Substitutions in a minibinder directed at a bacterial VapC family toxin

The target was a bacterial toxin of the VapC family, from a type II toxin-antitoxin system. The site spanned helices, strands and loops, and presented aliphatic and aromatic side chains alongside several acidic ones.

Target sequence: MSIIYLDTSALLKQYIGEPGAEDVEQLIDKADGTGTVEVTKAEIASAMSRTMRAGMISPDEGQDAWKEFLKDWPFITVLVVSTRLVERAASLAWKYRLRGYDAVHLAASMLWQETLTAPVTLATFDRELWLAGGETGMSVWPEGLVT

Starting binder, 92 residues: RRFEENYERMIERLEEFLEKVSDFDEDDPFDVDELIEKIVAFLRFFVLTIELSDEVKEAIEEFLEDKDDLDPDYFRKLRTVLKRLIDELRSR

The predicted pose of the binder on its target:
């Protein structure tokens, strides 16, 4: 069973034309399941808004990207931000010096793996999250993001 | 698209399991253990990671707690649980 956790940086590539988008597509195509956490929706919205304000995409392109994301959202496994998850994230933030949302992504991926008792791969293009994931012993993708 | 296709493949995998359990030949017992392990893993995945109605979730949890004697009653219960899960997933 191949289970992929996508953080915001990985998921966003499906909607904004950036390097790595095709690699993420292939990863999703081969997966038996994909998931993320509730707060990812807010982060995607923020990232699309920021990209529009920076002039990197037009307002129409941003609106289209958001609509496509909303069409996909019901088909993605979404982990709930529970008290248990937040407590774990706080511990990880202290241990690995992570930003709050990176710690939430790491906590969610680890709790998901622990609950399934099966490997979950953390897919991220955030270098600090990628490194922390590897240090916890999780499988991380893409290979060699940080050399 | 990609995520909808992934979701559809998960449902198709469950439908294949249901077909195999319905067509199981007692003269080929070696494959049963592997098939059951795969089905149980998928059932655990759905209960633990996908929000299901309380009715379907309880049915799956109850089945997973039963002993796996692999008799006709076990397979009947398994087919029932798979059908209910598939019906719920396709109604979304």
């Amino acid at each position: 069973m191949s289970i992929i956790y996508l953080d915001t940086s990985a998921l966003l590539k499906q909607y904004i034309g950036e390097p790595g988008a095709e690699d993420v597509e292939q990863l999703i195509d081969k997966a038996d399941g994909t998931g993320t956490v509730e707060v990812t929706k807010a982060e995607i919205a923020s990232a699309m808004s920021r990209t529009m304000r920076a002039g990197m995409i037009s307002p129409d392109e941003g609106q289209d990207a958001w609509k496509e994301f909303l069409k996909d959202w019901p088909f993605i496994t979404v982990l709930v931000v529970s008290t248990r998850l937040v407590e774990r994230a706080a511990s990880l933030a202290w241990k690995y010096r992570l930003r709050g949302y990176d710690a939430v992504h790491l906590a969610a991926s680890m709790l998901w793996q622990e609950t399934l008792t099966a490997p979950v791969t953390l897919a991220t293009f955030d270098r600090e999250l990628w490194l922390a994931g590897g240090e916890t012993g999780m499988s991380v993708w893409p290979e060699g993001l940080v050399t | 698209r990609r995520f909808e296709e992934n979701y559809e493949r998960m449902i198709e995998r469950l439908e294949e399991f249901l077909e195999k359990v319905s067509d199981f030949d007692e003269d080929d017992p070696f494959d049963v253990d592997e098939l059951i392990e795969k089905i149980v893993a998928f059932l655990r995945f759905f209960v633990l990671t996908i929000e299901l109605s309380d009715e379907v979730k309880e049915a799956i949890e109850e089945f997973l707690e039963d002993k796996d004697d692999l008799d006709p009653d076990y397979f009947r219960k398994l087919r029932t649980v798979l059908k209910r899960l598939i019906d719920e997933l396709r109604s979304r």

In the starting model, helix 1 of the binder lay against target Leu6, Ile28, Phe75 and Ile76, among others, and near the acidic Glu25, Asp29 and Asp32. Helix 2 and the following loop reached target Met1, Trp112, Thr115 and Leu116. Each candidate was made from the best design so far, termed the incumbent, and compared with it. All structures and outcomes here are computed predictions, unverified by experiment.

Candidate 1. R2P with E4W was predicted to be unfavorable for binding. In helix 1, binder Arg2 had formed salt bridges with target Glu25 and Asp29, while binder Glu4 had rested against target Phe75. The variant could not be placed reliably on the target, so its contacts were unknown. Proline lacks both the positive charge and the backbone NH of arginine, which may have mattered, but its effect could not be separated from that of the bulky tryptophan.

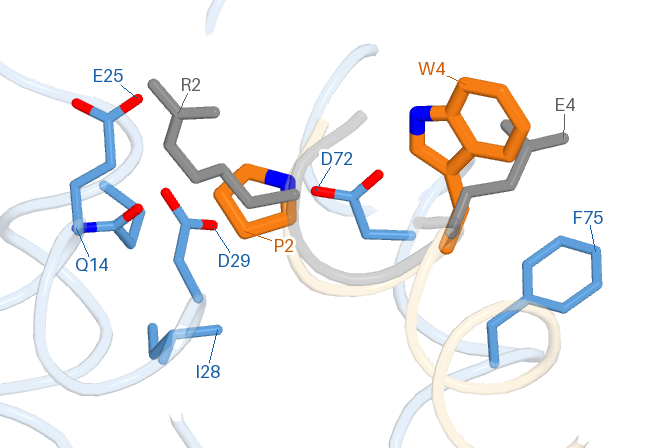
R2P and E4W, with old side chains in gray, new ones in orange and target residues, including Glu25, Asp29 and Phe75, in blue. The close-ups each come from a single predicted structure, whose polar contacts are dashed; the description keeps to bonds found in a majority of the models.

Candidate 2. F3M appeared detrimental to predicted binding. Binder Phe3, in helix 1, had been seated among target Leu6, Leu11, Ile28, Thr34, Asp72 and Ile76. With methionine there, no dependable arrangement of the complex emerged. Since methionine is also nonpolar, this largely hydrophobic pocket seemed to need something more, plausibly the breadth and rigidity of an aromatic ring.

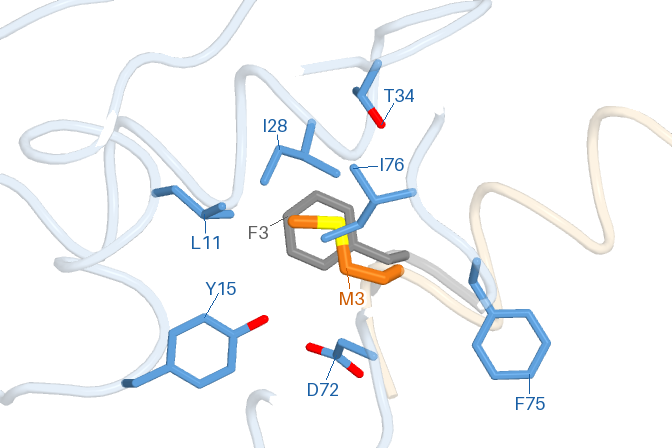
F3M among target residues including Leu11, Ile28, Thr34 and Ile76.

Candidate 3. The helix 1 substitutions R2M and E4G weakened modelled binding to the target. Methionine could not reproduce the salt bridges from binder Arg2 to target Glu25 and Asp29, and glycine left no side chain to meet target Phe75. The binding geometry of the variant remained uncertain. Loss of the positive charge, shared with candidate 1, was one possible cause, and the tendency of glycine to loosen helices was another.

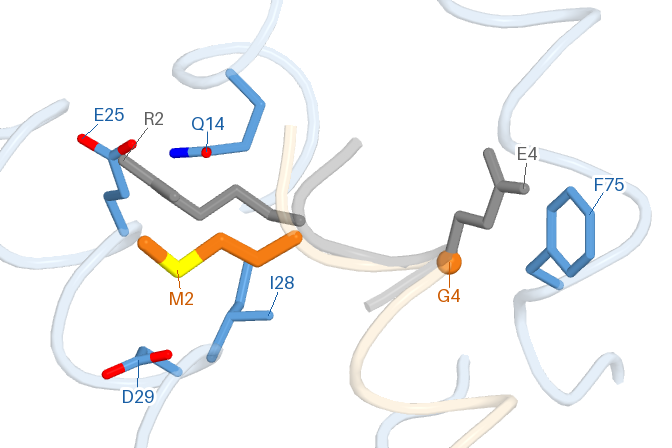
R2M and E4G near target Gln14, Glu25, Ile28, Asp29 and Phe75.

Candidate 4. E4K with L48M was assessed as a probable large gain in predicted affinity. Binder Lys4 lay against target Phe75, as the glutamate had. In the loop after helix 2, binder Leu48 had contacted only target Thr115, whereas Met48 also reached target Leu79 and Leu111 and made a backbone-to-backbone hydrogen bond with target Val80. Nearby, binder Ile50 gained packing against target Val78 and Val80, and binder Glu51 a hydrogen bond to the Val78 backbone. The longer, flexible methionine may have let the loop settle along this target strand, although lysine might also have suited the acidic surface, and neither was tested alone. Both substitutions were carried forward in the new incumbent.

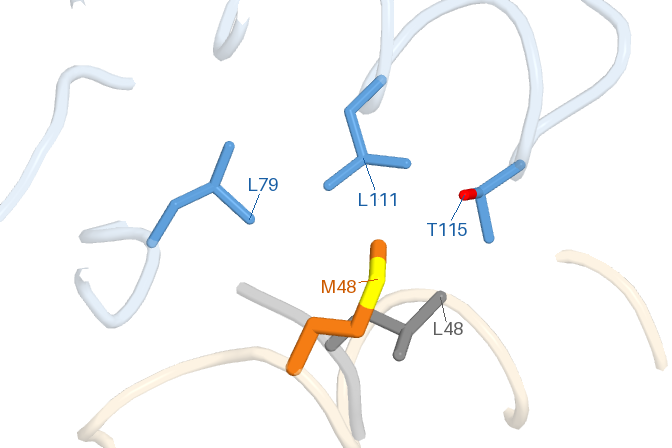
L48M with target Leu79, Leu111 and Thr115, the old binder superposed on the new pose.

Candidate 5. Versus the incumbent, the A41I and F45N variant was predicted to be much the weaker binder. In helix 2, binder Phe45 had covered target Thr77, Leu79, Trp112 and Leu116, but Asn45 met only target Thr115. Binder Ala41 had touched target Leu116, whereas Ile41 found no lasting partner. Binder Met48 also lost target Leu79 and its backbone bond to Val80, despite some new packing by neighboring loop residues. A small polar amide was probably a poor replacement for a ring on this hydrophobic patch, though the pairing left the attribution open.

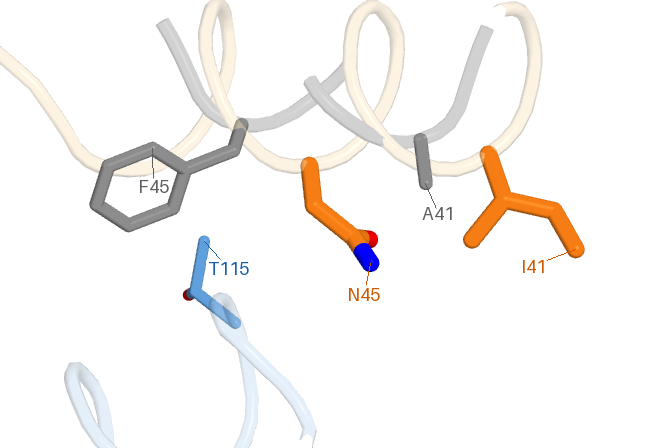
F45N and A41I with target Thr115, the old binder overlaid on the new pose.

Candidate 6. F3R with K57Y was computed to be strongly unfavorable for binding. Binder Lys57, in helix 3, had made no consistent contact with the target, while binder Phe3 had filled the pocket around target Leu6, Ile28 and Ile76. The variant yielded no trustworthy pose. The cost of burying a charged group among nonpolar side chains was the likelier explanation, but an effect of the tyrosine was not excluded.

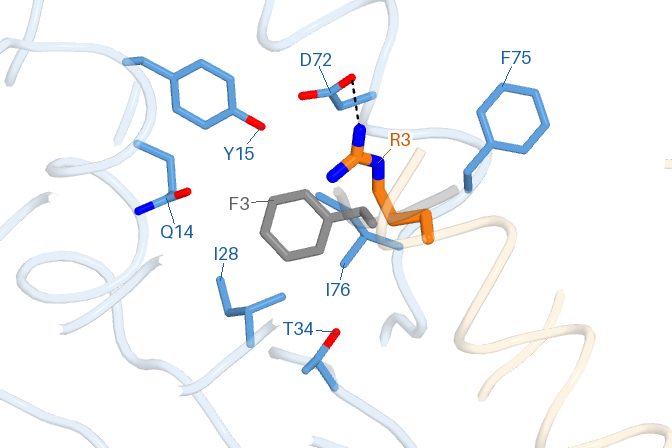
F3R among target residues including Ile28, Thr34, Asp72 and Ile76.

Candidate 7. R1M appeared inconsequential for predicted binding. In the incumbent, the binder's N-terminal Arg1 had no stable contact with the target, and the methionine replacing it only grazed target Asp72. This end of the chain seemed to contribute little with either side chain, and the substitution was not retained.

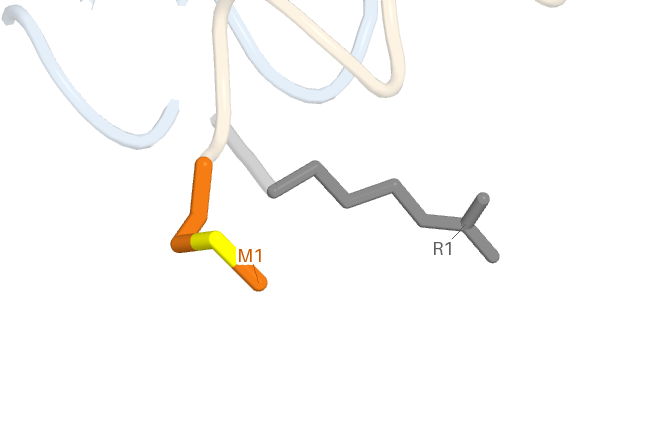
R1M, with the old binder superposed on the new pose and no target residue near enough to be drawn.

Candidate 8. F45W in helix 2 and E51R in the following loop greatly weakened modelled binding to the target. Binder Trp45 kept target Thr77, Trp112 and Leu116, added Ile3 and Gly33, and gave up Leu79. Binder Glu51 had hydrogen-bonded to the backbone of target Val78; Arg51 instead bonded to the backbones of target Trp73 and Ile76 and leaned on Pro74. Binder Thr49 lost its contact with target Thr77. The contacts alone did not account for so large a loss, although the bigger side chains may have disturbed the fit of the loop along the strand.

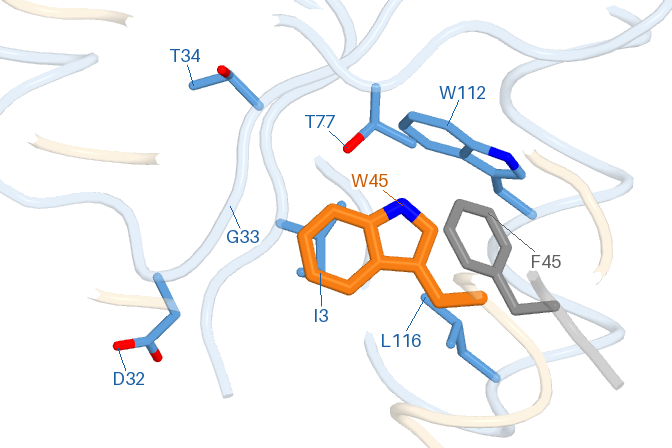
F45W among target residues including Ile3, Gly33, Thr77, Trp112 and Leu116.

Candidate 9. R13K with F46N was assessed as a probable large loss in predicted affinity. Binder Arg13, in helix 1, had formed a salt bridge with target Asp32, which the shorter Lys13 scarcely reached. Binder Phe46, in helix 2, had only brushed target Thr77, and Asn46 made no persistent contact. Binder Ala41 and Phe42 lost target Leu116, and binder Glu51 lost its bond to target Val78. Gains elsewhere, including a salt bridge from binder Arg1 to target Glu68, did not compensate. Either the missing Asp32 salt bridge or a role for Phe46 in supporting the binder's own fold could have explained the result.

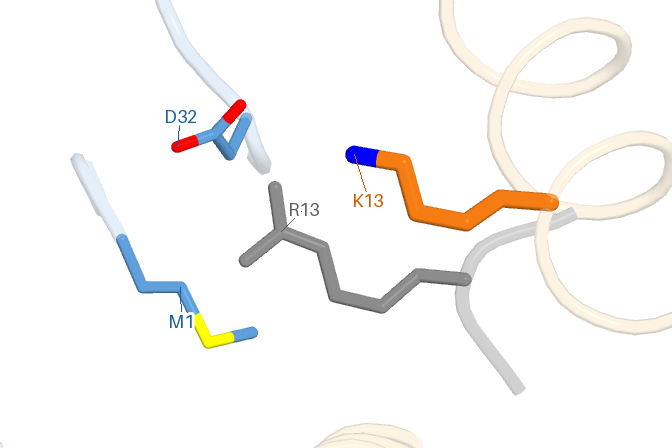
R13K beside target Met1 and Asp32.

Candidate 10. Versus the incumbent, the D33K variant was expected to be the weaker binder. Neither Asp33 nor Lys33, in binder helix 2, engaged the target steadily. Elsewhere, binder Phe3 lost target Thr34, binder Arg9 lost its hydrogen bond to the backbone of target Ala31, and binder Ala41 lost target Leu116, while binder Phe45 and Met48 gained some packing. The charge reversal presumably acted indirectly, by a route the contacts did not reveal.

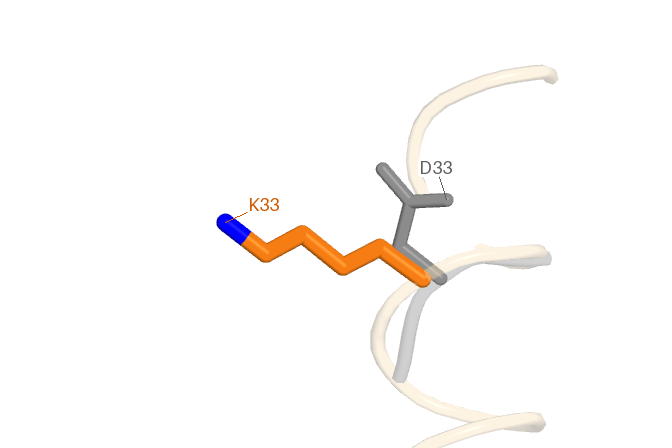
D33K, with the old binder overlaid on the new pose and no target residue within drawing range.

Candidate 11. F45I with I50E was predicted to be unfavorable for binding. Binder Ile45 held on to target Trp112 and Leu116 but no longer reached Thr77 or Leu79. In the loop, binder Glu50 preserved the backbone pairing with target Val78, yet lost the contact that Ile50 had made with target Val80 and brought a negative charge close to target Glu38. The hydrogen bond from binder Glu51 to target Val78 also disappeared. Reduced hydrophobic coverage and charge repulsion were both plausible contributors.

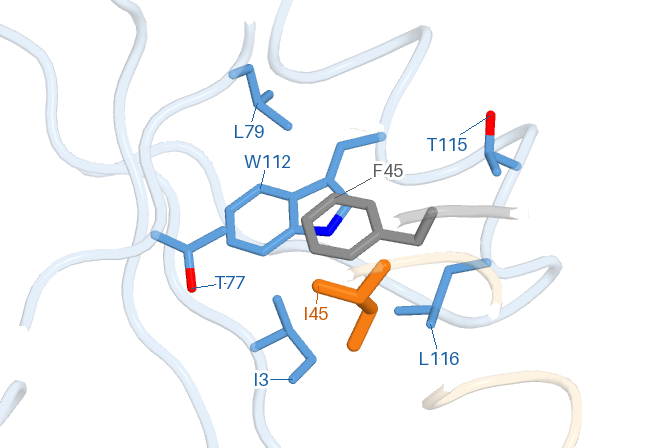
F45I among target residues including Thr77, Leu79, Trp112 and Leu116.

Candidate 12. R44N appeared highly detrimental to predicted binding. Binder Arg44, in helix 2, had made only marginal contact with target Thr115, and Asn44 made none that lasted. The wider changes were more telling: binder Phe42 lost target Leu116, binder Met48 lost target Leu79 and the backbone bond to Val80, and binder Glu5 came near the like-charged target Asp29. Asparagine favors helices less than arginine does, so it may have unsettled the end of helix 2 and the loop beyond it.

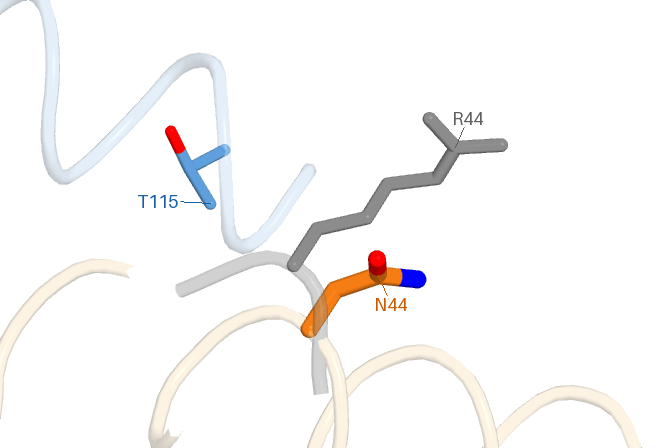
R44N beside target Thr115.

Candidate 13. The helix 1 substitution F3W strengthened modelled binding to the target. Binder Trp3 retained target Leu6, Ile28, Thr34, Asp72 and Ile76, though not the contacts Phe3 had made with target Leu11, Gln14 and Phe75. Binder Asn6 and Arg9 lost hydrogen bonds to the target backbone. In helix 2, however, binder Arg44 gained a hydrogen bond to the backbone of target Thr115 and packing against Leu116, and binder Phe45 reached target Ile3. Taken with the methionine and arginine variants, this suggested that the pocket preferred a large aromatic ring, perhaps because of how it seated the binder as a whole. The variant became the incumbent.

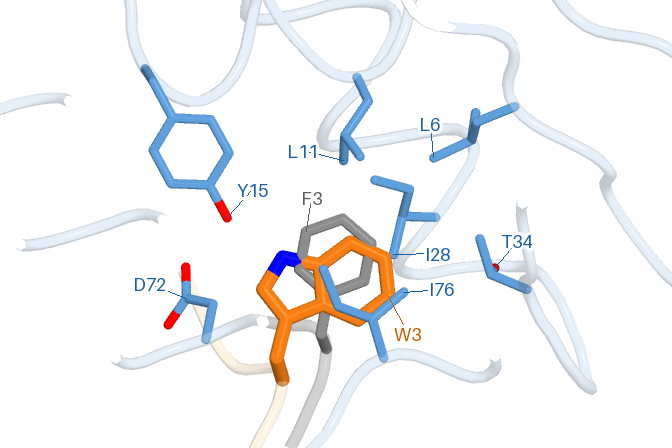
F3W among target residues including Leu6, Ile28, Thr34, Asp72 and Ile76.

Candidate 14. F46E with R92Y was judged a probable large loss in computed affinity. Binder Phe46 had been in only slight contact with target Thr77, while the binder's C-terminal Arg92 had lain against target Pro74 and hydrogen-bonded to its backbone. The new complex was too uncertain for contacts to be assigned. As in candidate 9, a polar residue at position 46 accompanied a steep decline, consistent with a structural role for the phenylalanine, but in both cases a second substitution confounded the result.

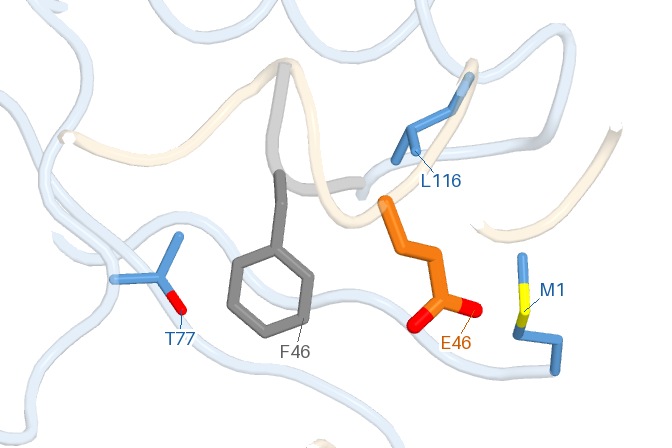
F46E near target Met1, Thr77 and Leu116.

Candidate 15. Versus the incumbent, the N6R and Y7H variant was predicted to be the stronger binder. In helix 1, binder Asn6 had hardly reached target Ile28, whereas Arg6 lay against it and formed a salt bridge with target Asp29. Binder His7 maintained the contact that Tyr7 had made with target Phe75. Binder Thr49 gained target Val78, and binder Phe45 lost target Leu116. Arginine, with an aliphatic stem and a charged tip, seemed well matched to adjacent nonpolar and acidic residues, although its contribution was not isolated. Both substitutions passed into the new incumbent.

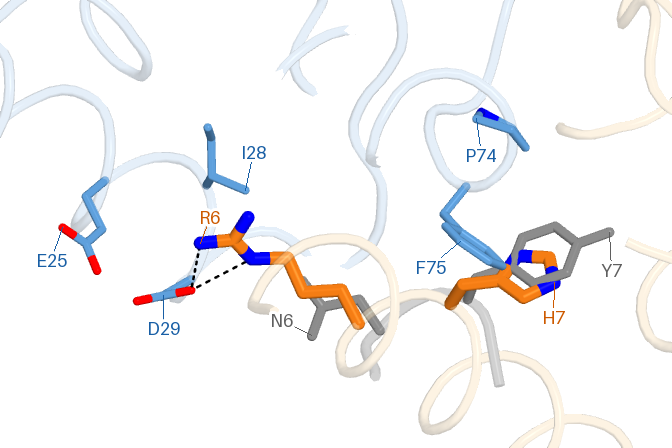
N6R and Y7H near target Glu25, Ile28, Asp29, Pro74 and Phe75.

Candidate 16. K20Q was computed to be neutral for binding. Neither Lys20 nor Gln20, farther along binder helix 1, was in regular contact with the target. An exchange between polar, helix-compatible residues away from the interface would be expected to matter little, and the incumbent was kept.

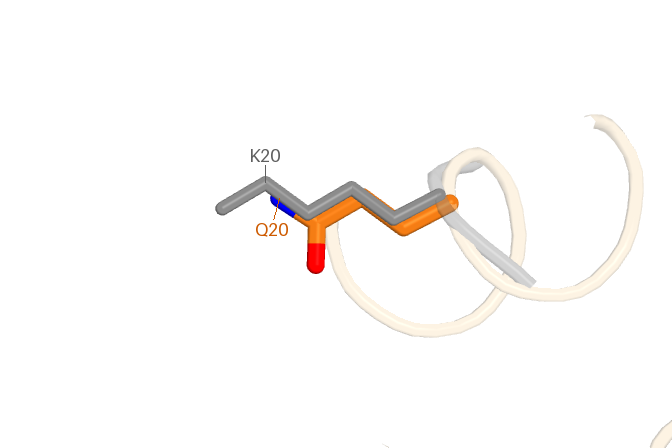
K20Q, with no target residue close enough to appear.

Candidate 17. E37R with A41I appeared to make no real difference to predicted binding. In binder helix 2, position 37 had no sustained target contact before or after, and Ile41 rested on target Met1 as Ala41 had. Binder Phe45 exchanged target Met1 for Leu116. The tolerance of isoleucine here suggested that F45N had been the more damaging change in candidate 5, although the backgrounds differed. Neither substitution was adopted.

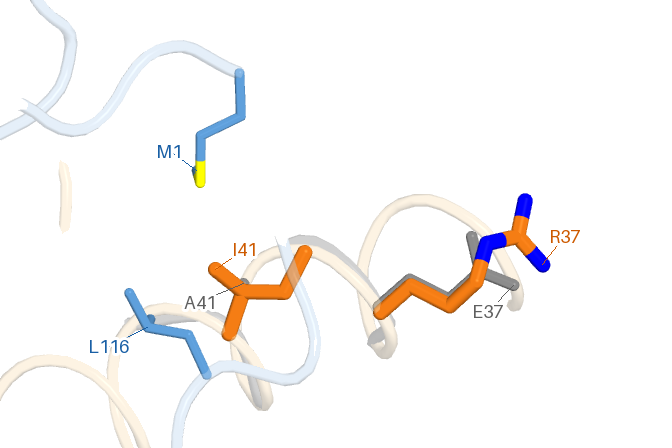
A41I and E37R with target Met1 and Leu116.

The best design overall was candidate 15, which carried F3W, K4 from E4K, N6R, Y7H and L48M and was predicted to bind far better than the starting design.

Final sequence: RRWKERHERMIERLEEFLEKVSDFDEDDPFDVDELIEKIVAFLRFFVMTIELSDEVKEAIEEFLEDKDDLDPDYFRKLRTVLKRLIDELRSR

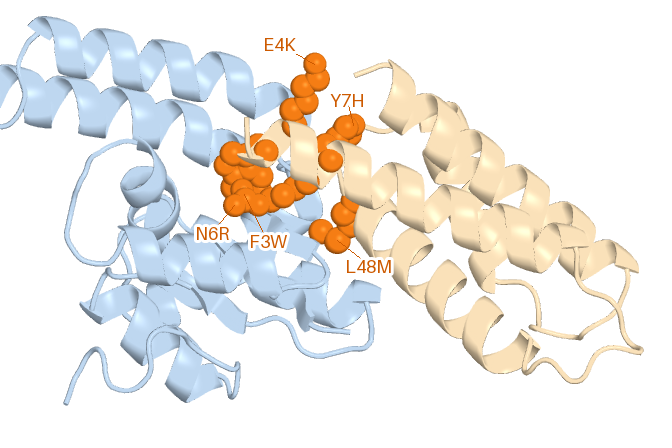
The whole final complex, with the target in pale blue, the binder in pale orange and side chains that differ from the start as orange spheres.

In helix 1, the predictions favored a large aromatic residue at binder position 3, with tryptophan the best of those tried, in the pocket formed by target Leu6, Ile28, Thr34, Asp72 and Ile76. Around it, the best design placed positive side chains opposite acidic ones, pairing binder Arg2 with target Glu25 and binder Arg6 with target Asp29, while binder Lys4 and His7 lay against target Phe75.

In helix 2 and the following loop, the predictions favored arginine at binder position 44, next to target Thr115 and Leu116, and phenylalanine at position 45, against target Met1, Ile3, Gly33, Thr77 and Trp112. They also favored the nonpolar binder residues Met48 and Ile50, whose backbones paired with target Val80 and Val78, respectively. Binder Ala41 and Phe42 on target Met1, binder Thr49 on target Thr77 and Val78, and binder Arg92 on target Pro74 completed the interface.

Single substitutions argued against methionine at binder position 3, lysine at 33 and asparagine at 44. Paired substitutions argued, less conclusively, against a charge at position 3, removal of Arg2, replacement of Phe45, polar residues at 46, and an acidic residue at 50 beside target Glu38. Sparse contact with the target did not guarantee that a position was free to vary, since changes at binder positions 1 and 20 left predicted binding intact, whereas those at 33 and 44 reduced it.